Designing a nanobody against a bacterial tRNA-binding domain

A binder for this site on a bacterial tRNA-binding domain-containing protein must cover greasy side chains while accommodating the charged ones beside them, which are costly to strip of water without a partner.

Target sequence: MATITNFKKFDMRVGTIIKVEDFITARNPSYIVYVDFGGDLQMKKSTVQATNYSKEALIGKQIVAVTNLPAKKMNDCISEVFILGVRAKEGGLSLLVPDDNAENGERIF

Starting nanobody: QVQLVETGGGLVQPGGSLRLSCTASGFLFGVKFDTWYRQAPGKQRELVAVIYRSDGKTNYTDSVRGRFTISRDNTKNMVYLQMNSLKPEDTAVYYCNVNGSDSWGQGTQVTVSS

Here is the predicted structure of the unmutated complex.
């Protein structure tokens, strides 16, 4: 049984995608994204299997990511945060997003 | 399509200052933010700063925070990067970018050398 203390161990934040690049060396179709998490957090790089989105649809989109996991090396890219999503009904990824716009860096609670 | 021209680069001593300018021409609908990137020899292009058009909020990569300031003149459609307290590790070609687009200018060389 998970507890609220367990939940609070994960630092999940809102950020804005400000750049999207093809991740050419990925085993599965993926992007490299740069995400602005606001003041306390740096601008972060991550990988995400969200190629069902166009790059234009991702740019400026707010997302939710876990920010306090160890960075993971993904071939020639270091993924610094874990972007949250579910499987999309039509295939690919459906990103978790704030319902309304939030300030970058807002913590999930 | 957007064309970008970066200017203001040069050779400076450590501790010096430079002001970079970015002129954007052409039409790009729905622009939300402007950015500066830099690329040092043998390294990947890295994000340096962002400014949001809606509210003027900014953010910076940690290595330049407190030393660099991104700003925008909305009437002239120009973006600036004021670089103070320059260090040898700031040596790179600097590029502006509009809204995370795939359009790039030639960049402007900044060299910080004693």
């Amino acid at each position: 049984m998970a507890t609220i203390t367990n939940f609070k161990k994960f630092d999940m934040r809102v950020g804005t995608i400000i750049k999207v690049e093809d991740f050419i060396t990925a085993r599965n179709p993926s992007y490299i994204v740069y995400v602005d998490f606001g003041g306390d957090l740096q601008m972060k790089k991550s990988t995400v299997q969200a190629t069902n989105y166009s790059k234009e649809a991702l740019i400026g989109k707010q997302i939710v990511a876990v920010t306090n996991l160890p960075a993971k090396k993904m071939n020639d890219c270091i993924s610094e945060v874990f972007i949250l999503g579910v499987r999309a009904k039509e295939g690919g990824l459906s990103l978790l997003v704030p319902d309304d716009n939030a300030e970058n860096g807002e913590r999930i609670f | 399509q957007v064309q970008l021209v970066e200017t203001g680069g040069g050779l400076v001593q450590p501790g010096g200052s430079l002001r970079l300018s970015c002129t954007a021409s052409g039409f790009l609908f729905g622009v939300k933010f402007d950015t500066w990137y830099r690329q040092a020899p043998g390294k990947q292009r890295e994000l340096v700063a962002v400014i949001y058009r809606s509210d003027g909020k900014t953010n910076y990569t940690d290595s330049v925070r407190g030393r660099f300031t991104i700003s925008r003149d909305n009437t002239k459609n120009m973006v600036y990067l004021q670089m103070n307290s320059l260090k040898p590790e700031d040596t790179a070609v600097y590029y502006c970018n509009v809204n995370g687009s795939d359009s790039w200018g030639q960049g402007t060389q900044v060299t910080v050398s004693s």

All structures and outcomes here come from computational prediction, and none has been confirmed by experiment. Numbering is sequential along each chain, not by antibody convention. Each step mutates the current lead, initially the starting nanobody, and is judged against it.

1. Problem: Binder Ser54, in the CDR2 loop, has no steady contact with the target. What does S54D do? Solution: It gives a predicted loss. Aspartate finds no partner either, so the contacts leave this unexplained.

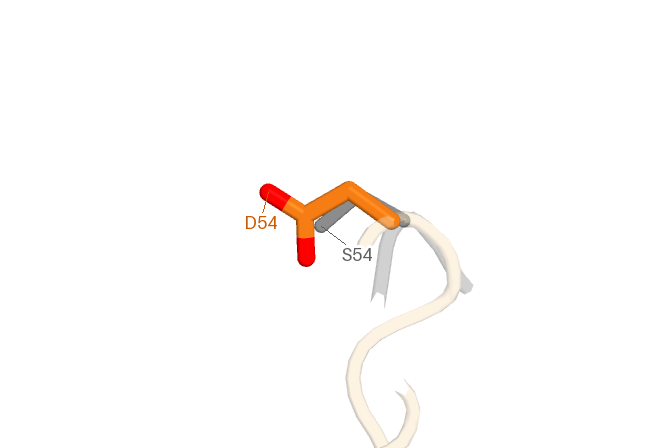
S54D, with the old side chain gray and the new one orange; target residues, blue in other close-ups, are too distant to appear. The close-ups each come from a single predicted structure, whose polar contacts are dashed; the text goes by what most predictions agree on, which may be fewer bonds.

2. Problem: Asn59 in CDR2 hydrogen-bonds to target Asp36 and rests against Gly38. How does N59K fare? Solution: The predicted loss is large, and the nanobody has no reliable placement. Lysine could in principle pair with aspartate, so its length may be the obstacle.

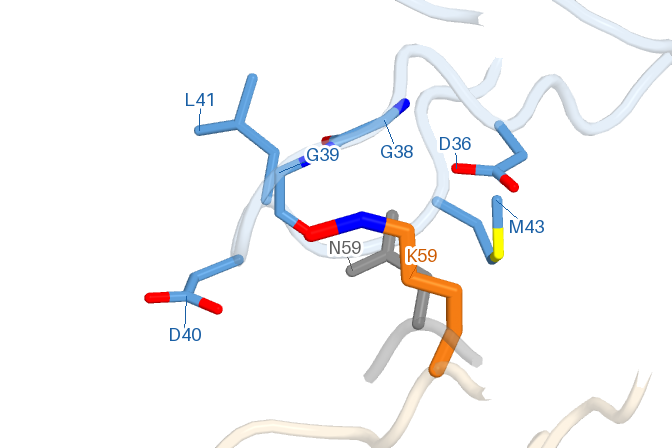
N59K beside target Asp36, Gly38 and Leu41.

3. Problem: Phe33 in CDR1 lies against target Ile18 and Ile59. What follows from F33H? Solution: A large predicted loss follows, with the binding geometry uncertain. Histidine's smaller, polar ring probably makes a poor partner for two isoleucines.

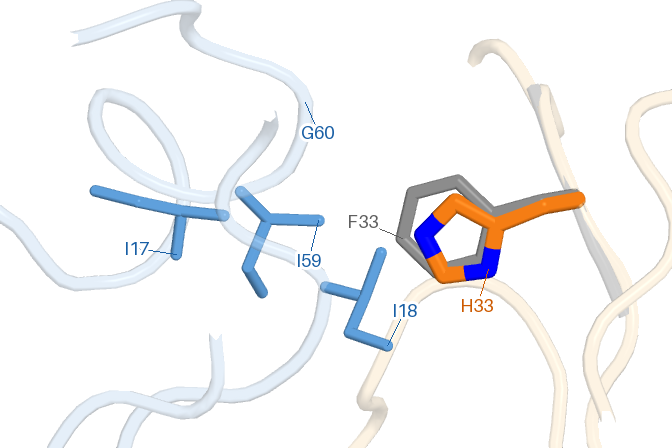
F33H, overlaid on the earlier pose, with target Ile18 and Ile59.

4. Problem: N59Y puts an aromatic ring where the binder's asparagine meets target Asp36 and Gly38. What happens? Solution: The result is a large predicted loss. No convincing complex emerges, perhaps because the ring is too bulky to sit against this target loop.

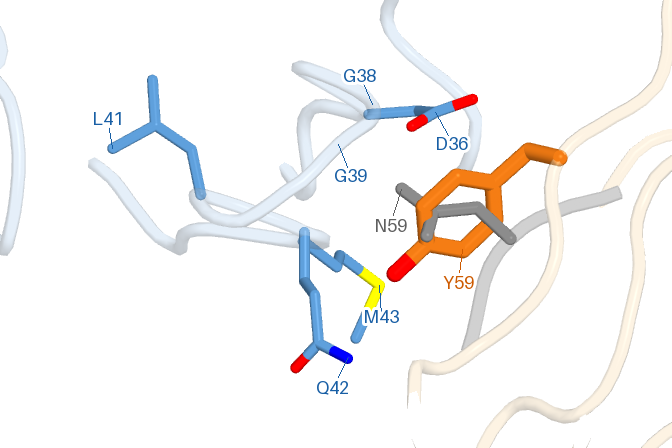
N59Y near target Asp36, Gly38 and Met43.

5. Problem: Lys32 in CDR1 only grazes target Ile59 and Gly60. What does K32W bring? Solution: The prediction is essentially unchanged, and lysine stays. Tryptophan rests on target Gly60, and binder Asn59 reaches target Met43, but binder Asp55 sits near the similarly charged target Glu103. These effects may be small or may cancel.

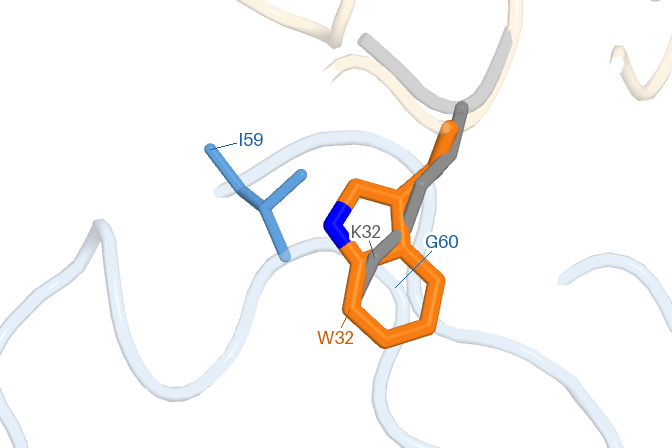
K32W with target Ile59 and Gly60.

6. Problem: Tyr52 in CDR2 leans on target Asp36 and hydrogen-bonds to both it and Asn104. How does Y52S compare? Solution: It brings a large predicted loss and no dependable pose. Serine keeps a hydroxyl but is probably too short to deliver it to those partners.

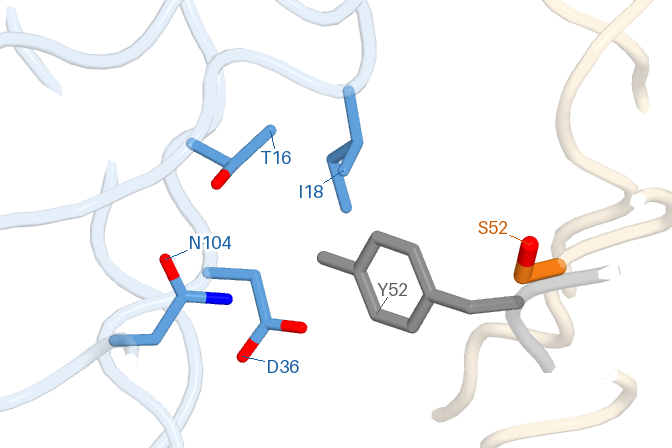
Y52S facing target Asp36 and Asn104.

7. Problem: Gly100 in CDR3 brushes target Ile18, Lys19 and Ile59. What comes of G100Q? Solution: A predicted gain makes this variant the current lead. Glutamine lies against target Lys19 and hydrogen-bonds to the Val20 backbone. Elsewhere, binder Thr61 bonds to target Asp40, and binder Asn99 meets target Ile59. The side chain seems to use space that glycine leaves empty.

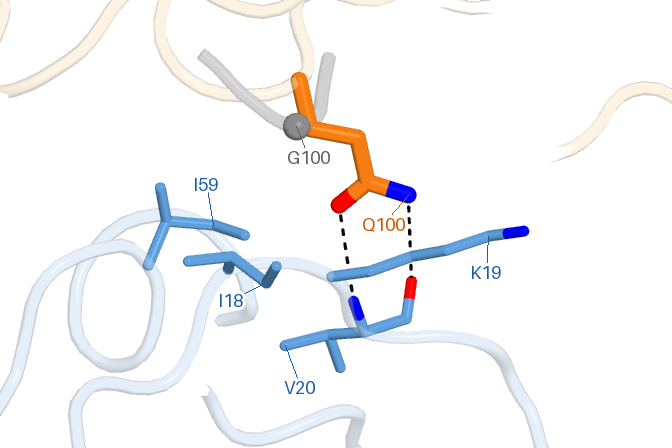
G100Q among target Ile18, Lys19, Val20 and Ile59.

8. Problem: Lys57 in CDR2 forms a salt bridge with target Glu103. What is the effect of K57Y? Solution: The design suffers a large predicted loss, and its placement becomes uncertain. Neutral tyrosine cannot replace the charge pair, which likely matters on this acidic part of the target.

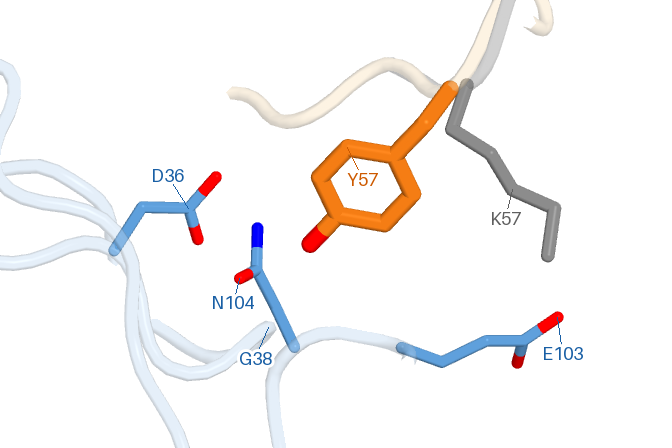
K57Y, overlaid on the earlier pose, near target Asp36 and Glu103.

9. Problem: Asp102 in CDR3 pairs with target Lys19 in the starting design but has no steady contact in the current lead. What does D102E do? Solution: It causes a large predicted loss. Glutamate also lacks a partner, while binder Asn59 loses its packing against target Asp36 and Gly38, and binder Thr61 its bond to target Asp40. The contacts do not reveal how one extra methylene could disturb these other positions.

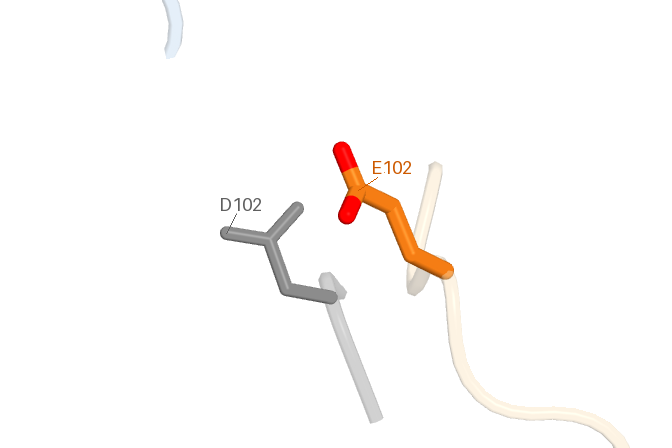
D102E, with no target residue close enough to draw.

10. Problem: Binder Tyr52 now touches target Thr16 while bonding to Asp36 and Asn104. Where does Y52T leave the design? Solution: The predicted loss is large, with no trustworthy arrangement of the two chains. Threonine, like serine, presumably lacks the reach.

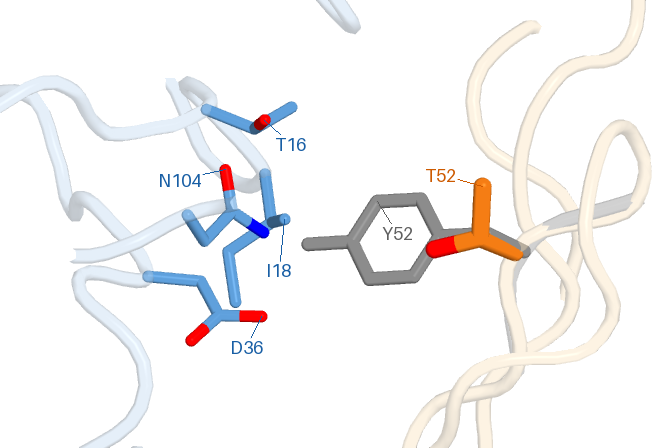
Y52T, overlaid on the earlier pose, with target Thr16, Asp36 and Asn104.

11. Problem: In the current lead, Asn59 bonds to target Asp36 and the Gly39 backbone, nestling against Gly38 and Leu41. What happens when N59Q lengthens it by one carbon? Solution: A large predicted loss results. Glutamine keeps the Asp36 bond but trades the Gly38, Gly39 and Leu41 contacts for target Gln42 and Met43, and the pose shifts. Binder Lys32 and Arg65 gain hydrogen bonds, but Thr61 loses one, and binder Leu47 and Val50 leave target Leu41. The amide apparently needs asparagine's exact length.

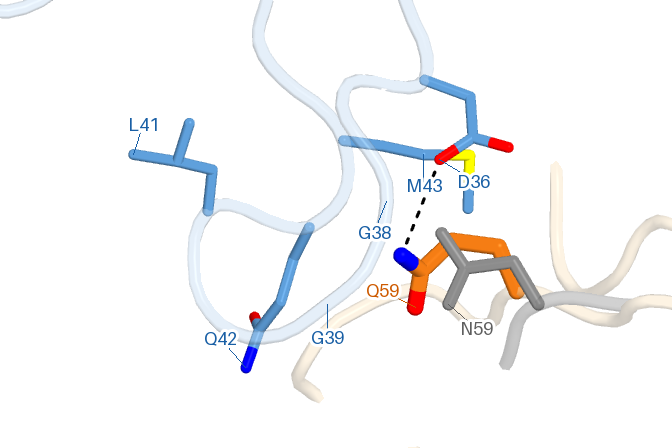
N59Q beside target Asp36, Leu41, Gln42 and Met43.

12. Problem: Y52Q offers an amide to target Asp36 and Asn104, the binder tyrosine's hydrogen-bond partners. How does it fare? Solution: It produces a large predicted loss and leaves the pose unresolved. A flexible chain may be unable to position a polar group as a rigid ring does.

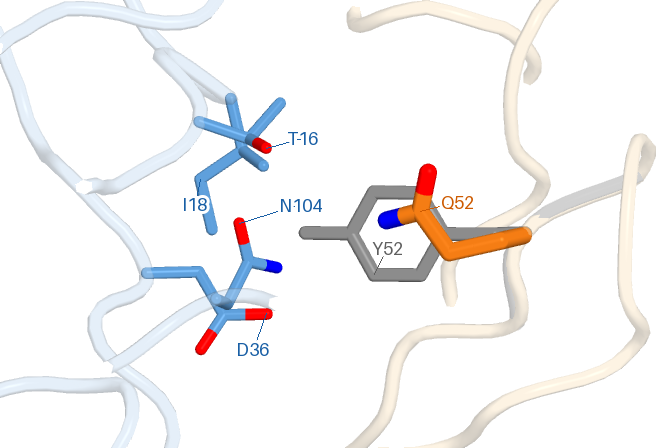
Y52Q, overlaid on the earlier pose, near target Asp36 and Asn104.

13. Problem: Y52F keeps the binder's ring, which touches target Thr16, and removes the hydroxyl from a residue that bonds to target Asp36 and Asn104. What follows? Solution: The predicted loss is large, and the complex cannot be modelled with confidence. Since only the hydroxyl differs, its hydrogen bonds appear central.

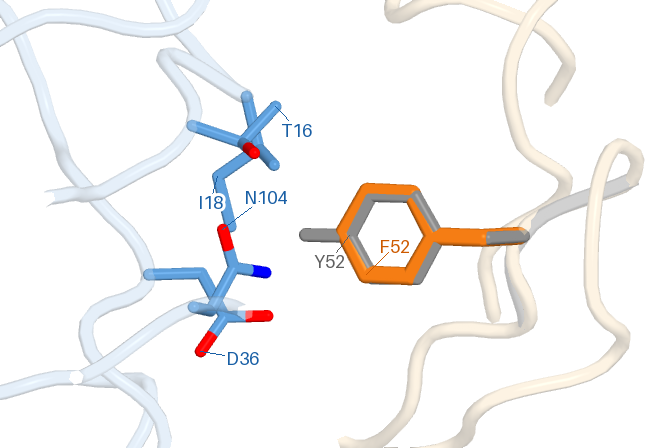
Y52F, overlaid on the earlier pose, with target Thr16, Asp36 and Asn104.

14. Problem: Binder Gln100 lies against target Lys19 and bonds to the Val20 backbone. What does Q100D change? Solution: It yields a predicted gain and becomes the current lead. Aspartate still touches Lys19, though the Val20 bond disappears, as does the one between binder Thr61 and target Asp40. Attraction to the positive lysine is a plausible reason, although no salt bridge is modelled.

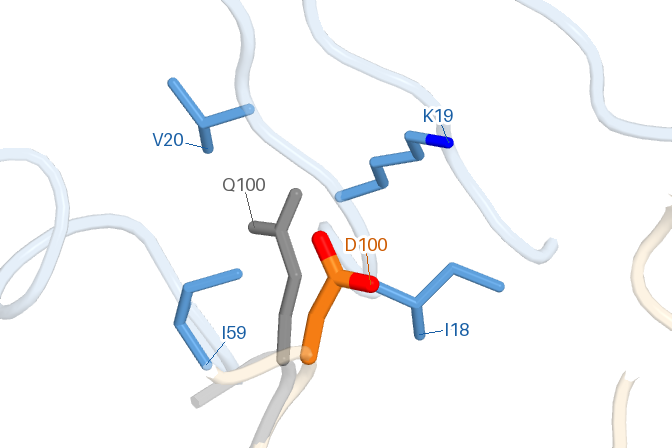
Q100D next to target Lys19 and Val20.

15. Problem: N59S shortens the binder residue that engages target Asp36, Gly38, Gly39 and Leu41. How does the design respond? Solution: It shows a predicted loss. Serine retains only the Asp36 bond. Binder Lys32 and Val50 find new contacts, but Leu47 and Val50 part from target Leu41, and binder Phe33 from target Gly60. Bonding to Asp36 alone seems insufficient.

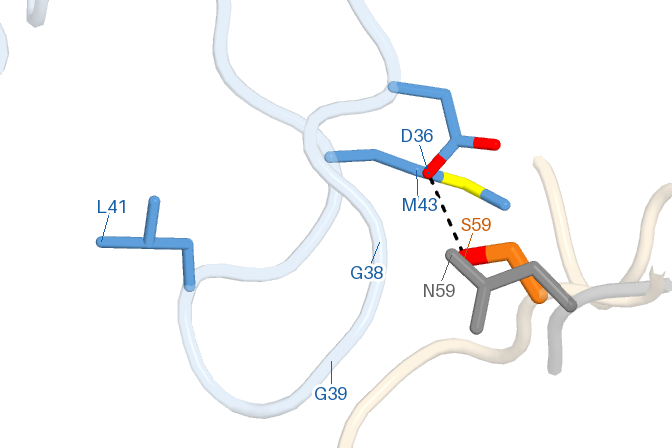
N59S with target Asp36, Gly38, Gly39 and Leu41.

16. Problem: Binder Phe33 covers target Ile18, Ile59 and Gly60. What does adding a hydroxyl through F33Y do? Solution: The outcome is a predicted loss. Tyrosine keeps all those contacts and adds a hydrogen bond to the Ile18 backbone, so the contacts alone do not explain it. As with histidine, burying a polar group here may cost more than it returns.

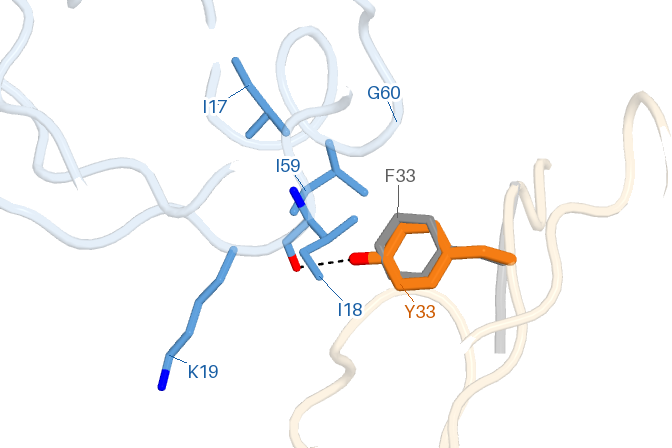
F33Y against target Ile18, Ile59 and Gly60.

The best design comes from step 14. It differs from the start only by G100D, reached by way of glutamine, and the overall predicted gain is large, with a confidently modelled interface.

Final nanobody: QVQLVETGGGLVQPGGSLRLSCTASGFLFGVKFDTWYRQAPGKQRELVAVIYRSDGKTNYTDSVRGRFTISRDNTKNMVYLQMNSLKPEDTAVYYCNVNDSDSWGQGTQVTVSS

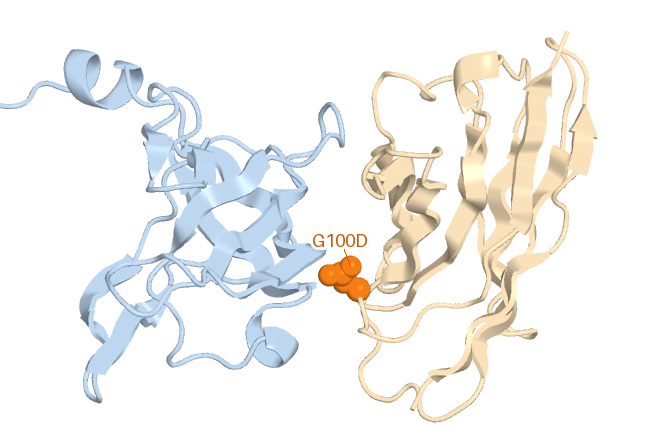
The final complex, with the target pale blue, the binder pale orange and the G100D side chain as orange spheres.

The predictions favor a binder whose CDR2 closely matches the target's acidic surface. Position 52 calls for tyrosine, with both ring and hydroxyl, facing target Asp36 and Asn104. Position 57 favors a positive side chain, lysine, opposite target Glu103. Position 59 calls for asparagine, which reaches both Asp36 and the Gly39 backbone on the target. Longer replacements there fare far worse, and the shorter serine also loses ground.

Around this polar core, the predictions favor nonpolar Phe33 over target Ile18 and Ile59, with binder Leu47 and Val50 modelled against target Leu41. At binder position 100 they favor a side chain that meets target Lys19, aspartate above glutamine. They disfavor polar rings at binder position 33, aspartate at 54 and glutamate at 102, so even a residue without steady contacts should not be assumed free to change.